# Designing a minibinder against prefoldin subunit beta

A lone tyrosine marks this site on prefoldin subunit beta from Candidatus Bathyarchaeota. It sits on a β-strand, with a helix to one side and a short turn leading into a second strand. The binder was a 69-residue miniprotein. All structures and binding outcomes described here were computed, and none was measured.

Target sequence: MGAGCLRGRTMSNVQLPPNIQERLARLQQLQSTLQSLLLQKQRLDLELNETERALKTLEGVSSETKVYRSVGAILVEKKRDELVKELTERKEFLEMRSKVIEKQEKKTRERLTSLQRTLQKELSQGAAPGGP

Starting binder: MLILVLVEQKGGGATVTLHDASDPDGEVITFEVTADNFEEVMEEIKELLKDGAVDRLAEALQSILEENQ

Predicted starting complex, target first:
């Protein structure tokens, strides 16, 4: 936005062909999608590690020990075996979601790489994609 | 946040084990609680749990300690 945005007739919005503009917008969309997927994967990995540590702590605990899960300012009493079952199901769910995210990440990276290669070719050759 | 609190009645007192599974560097912390050290132990636990959870745990431990009297 600055005061000199109209520096003569050309520059920041200088006549990029519409199909180049579309490719740039698509590139930005894919980059944003990839960043979101990587953040989701990081969160899933943290939750999975948390769940595994909790399961490991419960392995040595007898069914007669009172187990509580702290939820904010509340302690919720759970039977040891019930909590192990719940955490095991959560672990399996998180592993499944992680695999789905990895598949989507791979596809998004392939699309991003292909688009970057195409765009780099067109720009370095000086070709206006509106040609012919 | 996944914090586990384990309470085992033991002789004239209780063993309390805390583990914050959300912290990868978190250690399993164990307290031996008796009527003599109850207040000291609860002060240490206040650093680890929210006030409402501390109150609930204190109630459970007091019940155990009173049964052994």
């Amino acid at each position: 936005m600055g005061a000199g945005c109209l520096r003569g007739r050309t520059m920041s919005n200088v006549q990029l062909p519409p199909n180049i503009q579309e490719r740039l917008a698509r590139l930005q969309q894919l980059q944003s999608t990839l960043q979101s997927l990587l953040l989701q994967k990081q969160r899933l990995d943290l939750e999975l590690n948390e769940t595994e540590r909790a399961l490991k702590t419960l392995e040595g605990v007898s069914s007669e020990t009172k187990v509580y899960r702290s939820v904010g300012a509340i302690l919720v009493e759970k039977k040891r075996d019930e909590l192990v079952k719940e955490l095991t199901e959560r672990k399996e769910f998180l592993e499944m979601r992680s695999k789905v995210i990895e598949k989507q990440e791979k596809k998004t990276r392939e699309r991003l790489t292909s688009l970057q290669r195409t765009l780099q070719k067109e720009l370095s050759q000086g070709a206006a994609p509106g040609g012919p | 946040m996944l914090i586990l609190v384990l309470v085992e009645q033991k002789g004239g007192g209780a063993t309390v084990t805390l583990h914050d599974a959300s912290d990868p560097d978190g250690e399993v912390i164990t307290f031996e609680v008796t009527a003599d050290n109850f207040e000291e132990v609860m002060e240490e636990i206040k650093e680890l749990l929210k006030d409402g959870a501390v109150d609930r745990l204190a109630e459970a431990l007091q019940s155990i300690l009173e049964e052994n009297q």

In the starting model, the binder's first strand paired with the target's, with I3, V5 and V7 making backbone hydrogen bonds to target S70, Y68 and K66. Binder L4 rested against target A54, T57 and L58, and binder L6 against target V61 and V67. The binder loop around A21 lay along the target helix, while binder A53 reached target A73 and L75. Each mutant was built on and compared with the template, meaning the best design up to that point.

## D23→I

Predicted affinity fell with D23→I. Both the aspartate and the isoleucine only grazed target R53, and binder S22 gained a backbone hydrogen bond to that arginine. Removing a negative charge near R53 may have cost some attraction, but the contacts did not explain the decline.

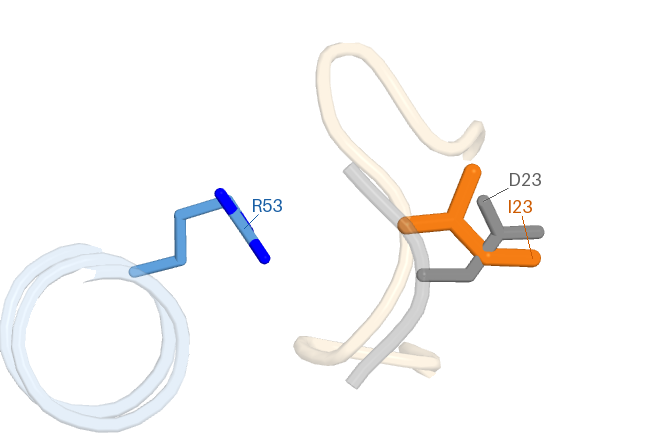
Binder D23→I beside target R53, with the old side chain gray, the new one orange and target residues blue. Each close-up shows one of several predicted models, with close polar atoms joined by dashes; the text goes by what most predictions agree on, which may be fewer bonds.

## L4→F and V7→Y

Together, L4→F and V7→Y came out behind in the prediction. The binder shifted: F4 left the leucine's place against target A54, T57 and L58, bonded to the Y68 backbone and touched L75. Binder Y7 lost the valine's pairing with target K66 and only brushed V61 and T65. The original strand alignment apparently could not accommodate one or both rings.

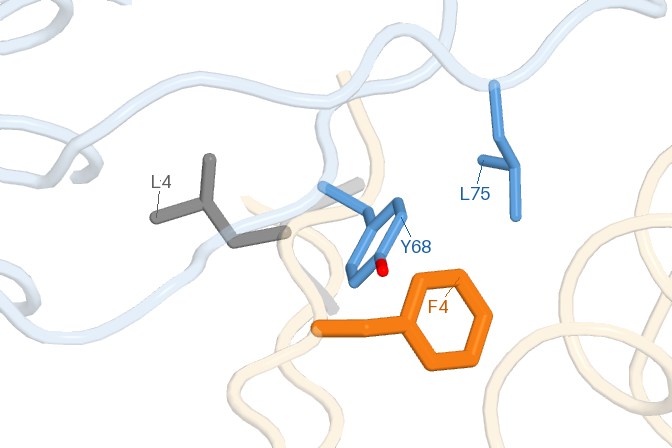
L4→F with target Y68 and L75, the old binder overlaid on the new pose.

## D23→K and L57→Y

Predicted binding was essentially unchanged by D23→K with L57→Y, so the template stayed. Binder L57 had hardly reached target L75, whereas the tyrosine spread over S70 and G72 through L75 and hydrogen-bonded to the G72 backbone. Binder K23 made a backbone hydrogen bond to target R53, but binder A21 and P24 lost their packing against it. Gains and losses may have cancelled.

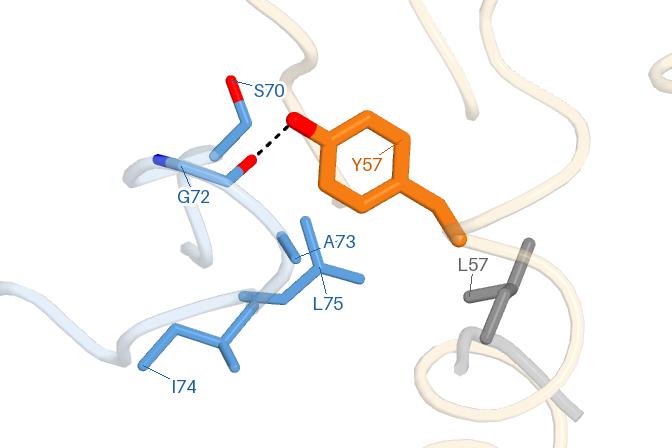
L57→Y with target S70, G72, A73, I74 and L75, the old binder overlaid on the new pose.

## V5→A and A53→D

Predicted affinity rose with V5→A and A53→D, and this mutant became the template. Binder A5 kept the backbone bond to target Y68. Binder D53 kept the one to target A73, while its packing moved from L75 to I74. Binder M1 and I3 gained hydrogen bonds to target S70 and binder L4 reached target R69, although binder L2 lost its hold on R69 and its hydrogen bond to E50. A smaller residue at position 5 may have let the strands settle together, but neither edit was tested alone.

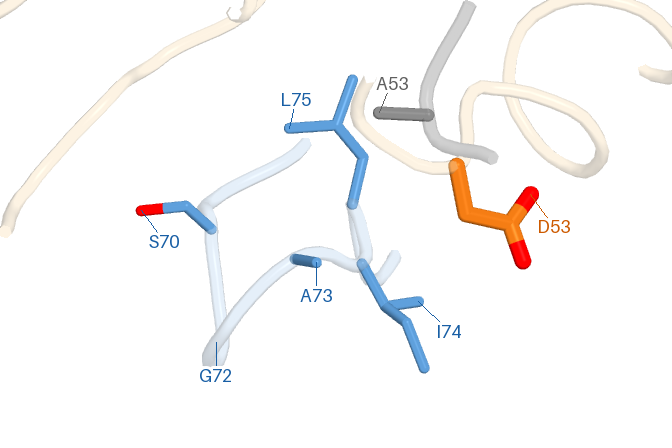
A53→D beside target S70, G72, A73, I74 and L75.

## L57→Q

L57→Q was predicted to destabilize the complex. In the new template, this binder leucine lay against target Y68 and L75. Glutamine went instead to target A73 and the G72 backbone, while binder L49 lost L75 and binder D53 lost its backbone bond to A73. A new hydrogen bond seemingly could not repay the loss of nonpolar cover.

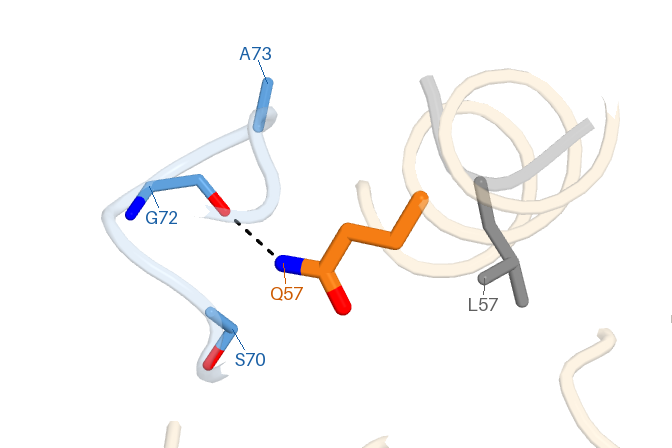
L57→Q with target S70, G72 and A73, the old binder overlaid on the new pose.

## S22→D

The predicted effect of S22→D was strongly negative. The serine had sat lightly against target E50 and R53, and aspartate put a negative charge close to the E50 carboxylate. Repulsion was the likely cause, and binder H19 and A21 also lost their packing against target R53.

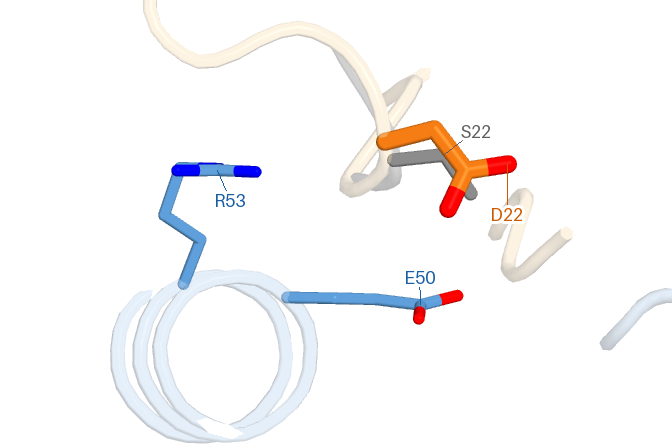
S22→D near target E50 and R53.

## L6→K

With L6→K, predicted affinity fell steeply. Leucine had covered target V61 and V67, and the lysine mutant could not be placed reliably on the target. Burying a charge against two valines would be costly, which probably accounted for the result.

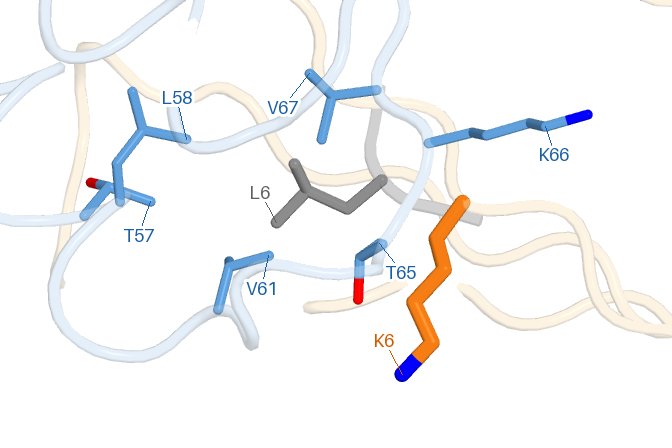
L6→K among target T57, L58, V61, T65, K66 and V67.

## A21→V

Predicted binding was reduced by A21→V. Valine kept the backbone hydrogen bond to target R53 and the contacts with R53 and A54, but no longer touched E50. Binder H19 lost its hydrogen bond to target T57 and its contact with R53, and binder L2 came away from target A54. The branched side chain seemed to displace its neighbors without replacing their interactions.

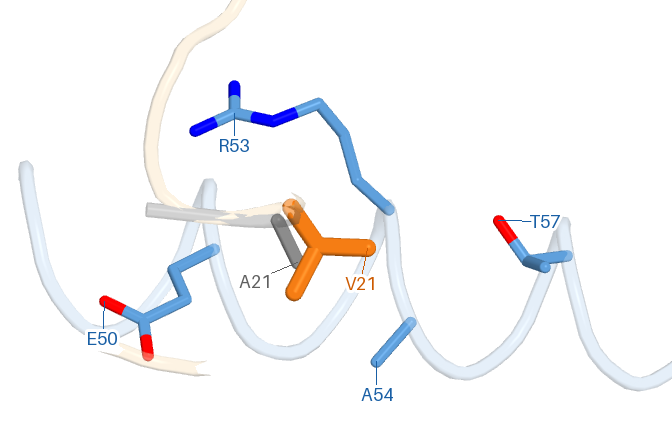
A21→V against target E50, R53, A54 and T57.

## L4→R and L6→I

The pair L4→R and L6→I came out far behind in the prediction. No dependable arrangement of the complex emerged. The two leucines had covered a largely nonpolar stretch of the target, from A54 to V67. An arginine there, which would also lie near target R69, was the likelier problem, though isoleucine's different shape could have contributed.

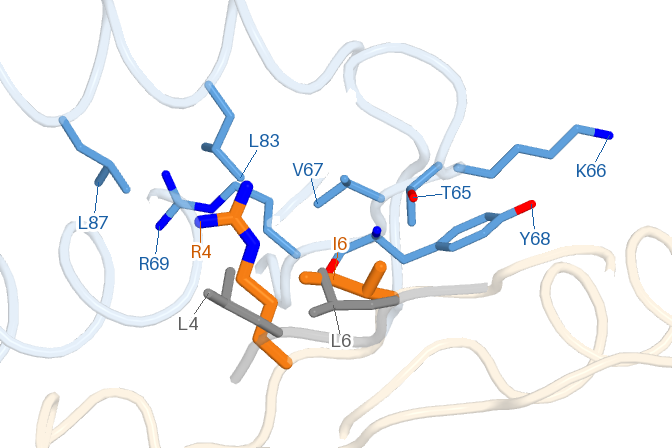
L4→R and L6→I overlaid on the earlier pose, with target T65 through R69, L83 and L87.

## A5→I

A5→I had a negative predicted effect. Isoleucine preserved the backbone bond to target Y68 and added side-chain contacts with Y68 and L75, while binder A21 lost its packing against target R53. The extra contact brought no benefit, perhaps because the added bulk altered how the binder sat.

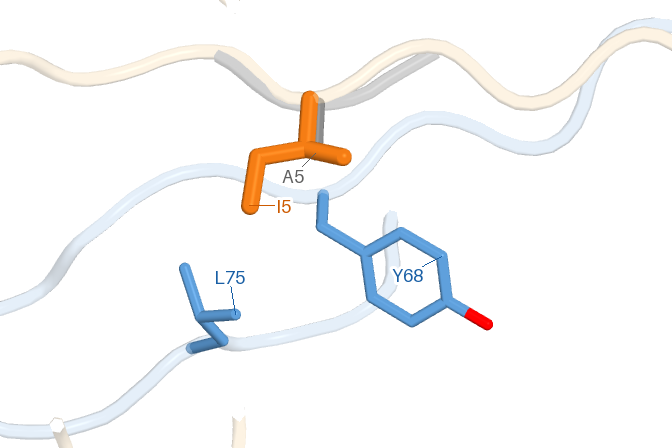
A5→I beside target Y68 and L75.

## V7→I and L49→K

Predicted affinity dropped when V7→I was combined with L49→K. Binder I7 did what valine had done, pairing with target K66 and touching Y68. Binder K49 stayed against target L75 and added a hydrogen bond to the A73 backbone. A charge beside that leucine may have been unfavorable, but the two edits were not separated.

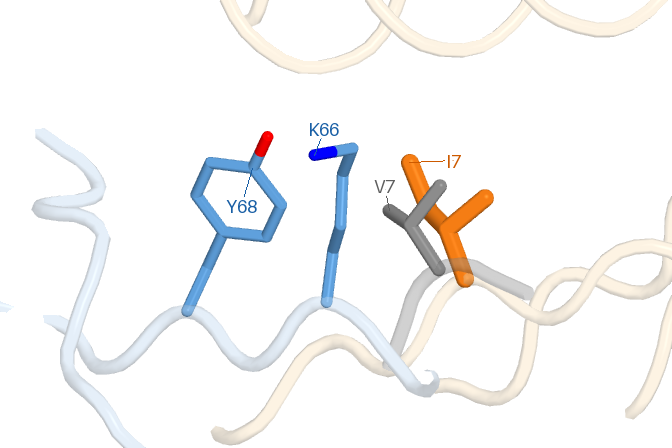
V7→I beside target K66 and Y68.

## L6→M

L6→M left predicted binding about level, and the template was retained. Methionine covered target V61 and V67 as leucine had, and also reached T65. A flexible nonpolar side chain of similar size appeared to serve this patch equally well.

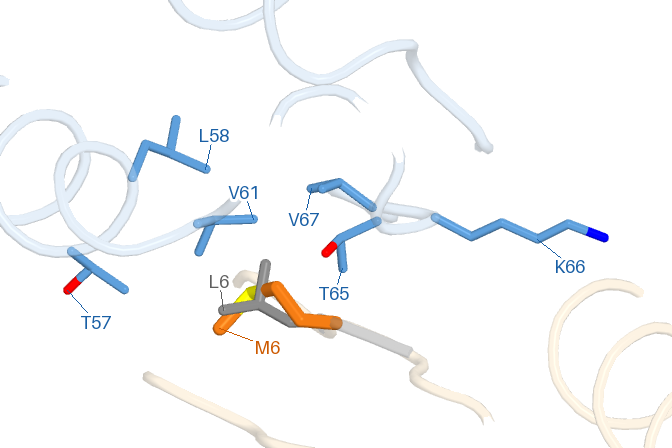
L6→M among target T57, L58, V61, T65, K66 and V67.

## L4→M and P24→A

L4→M with P24→A was predicted to destabilize the complex severely. Binder M4 still met target A54, T57 and L58 but lost R69. Binder A24 scarcely reached target R53, which the proline had rested against, and binder A21 lost its packing there too. Removing proline may have loosened the loop, yet these modest changes did not fully explain so large a fall.

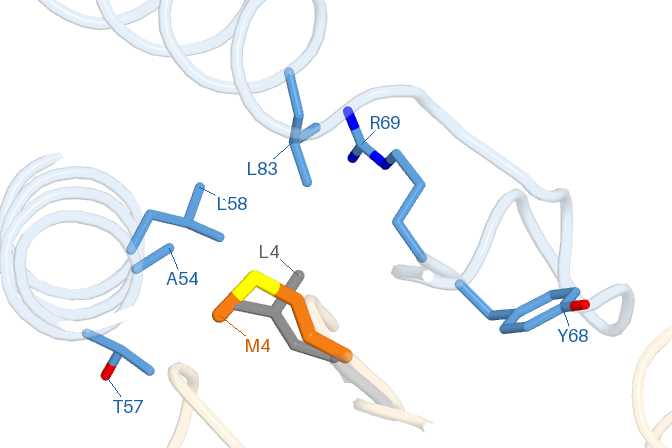
L4→M among target A54, T57, L58, Y68, R69 and L83.

## A5→L

Predicted binding was greatly reduced by A5→L. Leucine kept the backbone bond to target Y68 and pressed against that residue. However, binder L57 lost Y68, and binder D53 lost both its bond to target A73 and its contact with I74. As with isoleucine, bulk at position 5 seemed to cost contacts elsewhere.

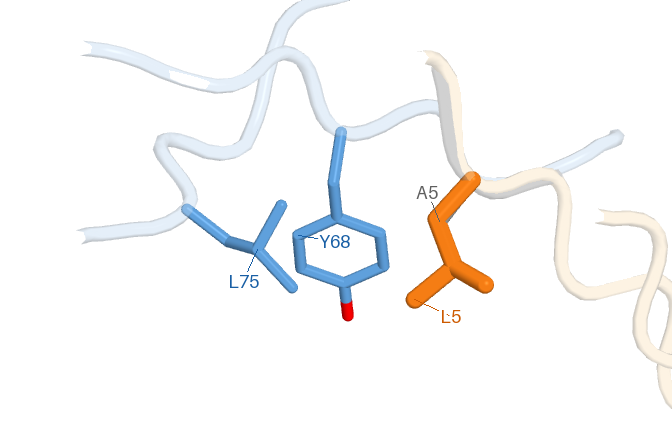
A5→L beside target Y68 and L75.

## L6→S and L57→Y

Combining L6→S with L57→Y made predicted affinity fall sharply. The mutant had no trustworthy bound position. Serine was too small and polar to replace leucine over target V61 and V67, and was the stronger suspect, since Y57 had been tolerated in an earlier pair on the starting design.

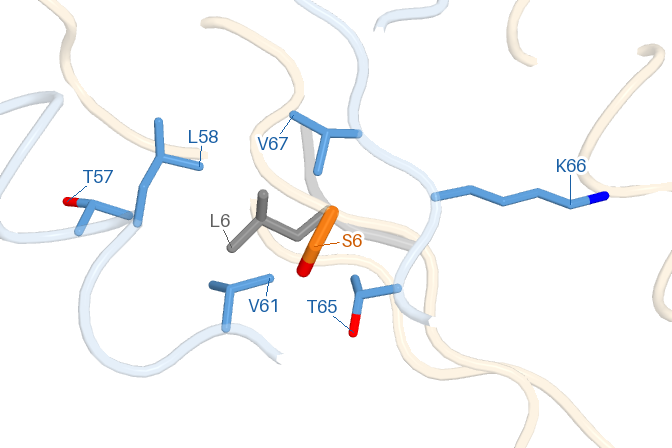
L6→S overlaid on the earlier pose, with target T57, L58, V61, T65, K66 and V67.

## P24→E and R56→Q

The predicted effect of P24→E with R56→Q was neutral, and neither was kept. Binder E24 made only glancing contact with target R53, giving up the proline's packing. Binder R56 had skimmed target Y68 and L75, whereas glutamine hydrogen-bonded to the E77 backbone. Proline was therefore replaceable, at least in this combination.

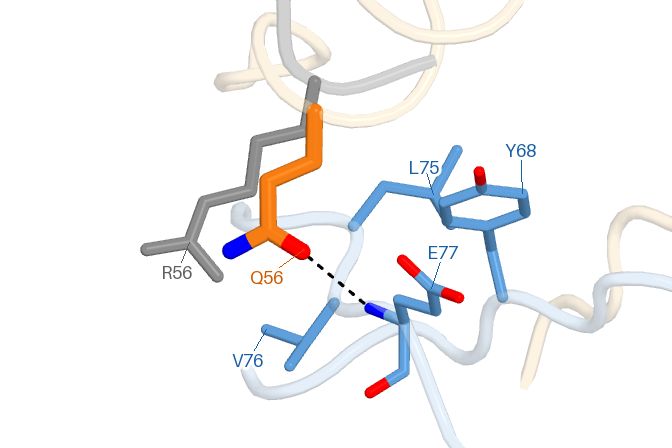
R56→Q near target Y68, L75, V76 and E77.

## A21→L

A21→L came out behind in the prediction. Like valine, leucine retained the alanine's interactions with target R53 and A54 but not E50. Again binder H19 lost R53 and its hydrogen bond to target T57, and binder L2 lost target A54. A nonpolar side chain could offer T57 no substitute partner.

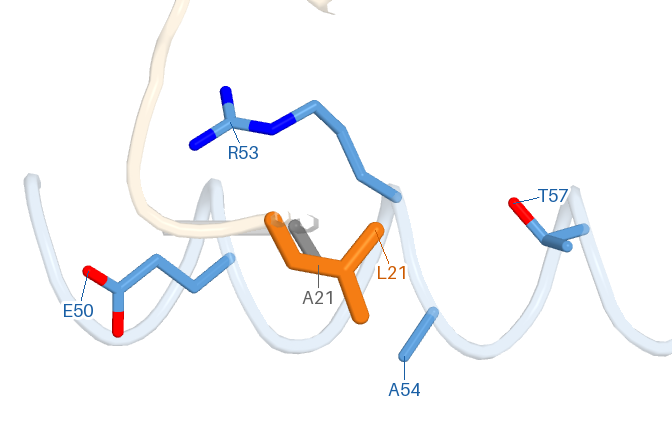
A21→L against target E50, R53, A54 and T57.

## A5→Q and L6→Q

Predicted binding was drastically reduced by A5→Q with L6→Q. The complex could not be modelled with any certainty. Either edit could have been responsible, since one enlarged binder position 5 beside target Y68 and the other put a polar amide where leucine had covered target V61 and V67.

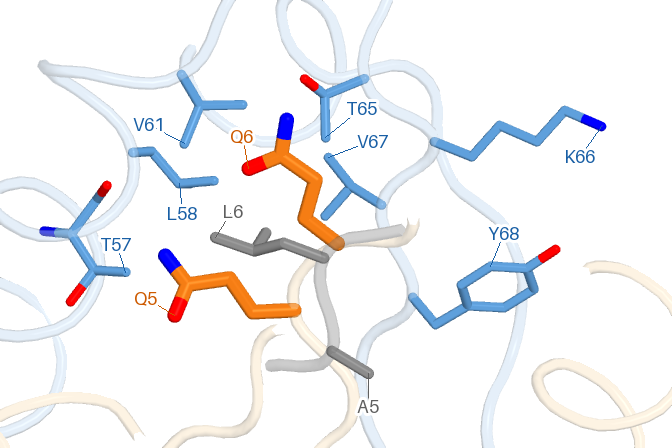
L6→Q and A5→Q overlaid on the earlier pose, with target T57, L58, V61 and T65 through Y68.

## A21→E

Predicted binding was improved by A21→E, which was carried forward. Glutamate kept the backbone bond to target R53 and the contacts with R53 and A54. Binder H19 lost the same interactions as with valine and leucine, but this time the new residue hydrogen-bonded to target T57 itself. That replacement, perhaps aided by the nearby positive charge of R53, plausibly made the difference.

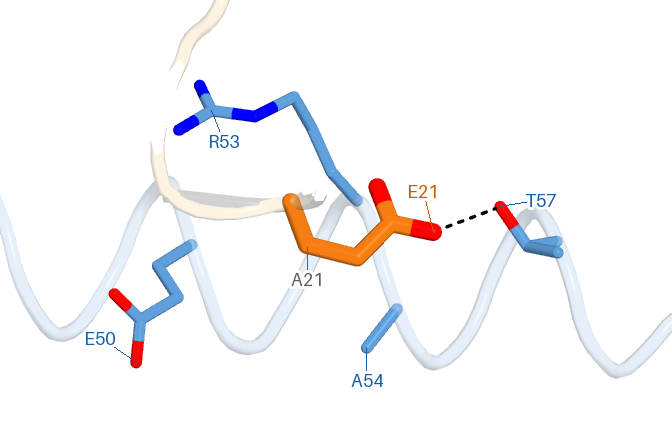
A21→E against target E50, R53, A54 and T57.

## The final design and the preferences of the site

The best design carried V5→A, A53→D and A21→E. It came out ahead of the start in the prediction, with a confidently modelled interface.

Final binder: MLILALVEQKGGGATVTLHDESDPDGEVITFEVTADNFEEVMEEIKELLKDGDVDRLAEALQSILEENQ

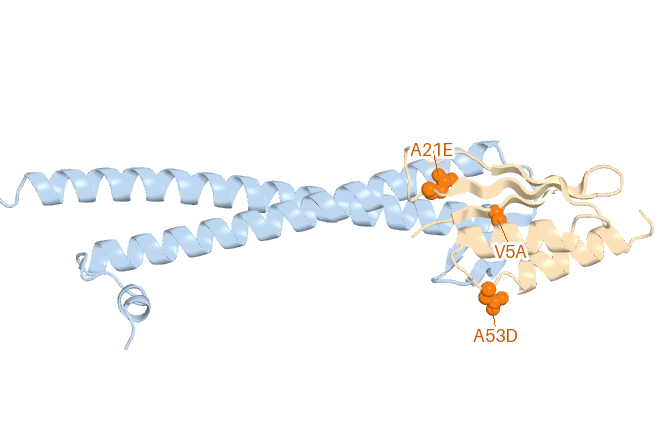
The final complex, with the target pale blue, the binder pale orange and the side chains changed from the start as orange spheres.

The predictions favored a binder strand paired with target K66, Y68 and S70 through positions 7, 5 and 3, supported by backbone bonds from binder D53 to target A73 and L75. Along that strand, position 6 needed a medium-sized nonpolar side chain, leucine or methionine, over target V61 and V67. Leucine was the best-supported choice at position 4, although its replacements were only tested in pairs. Position 5, beside target Y68, did best with alanine.

Near the target helix, the predictions favored glutamate at binder position 21, within reach of target R53 and T57, and a neutral serine at 22, which finally hydrogen-bonded to target E50. At the other end of the site, leucines at binder 49 and 57 covered target L75, with L57 also meeting Y68. Tyrosine at 57 remained a possible alternative.

The predicted liabilities were polar or charged side chains at binder position 6, bulk at 5, larger nonpolar residues at 21, an acid at 22 facing target E50, isoleucine at 23 and glutamine at 57. Added contacts were not enough by themselves, and edits that gained them often gave up others nearby.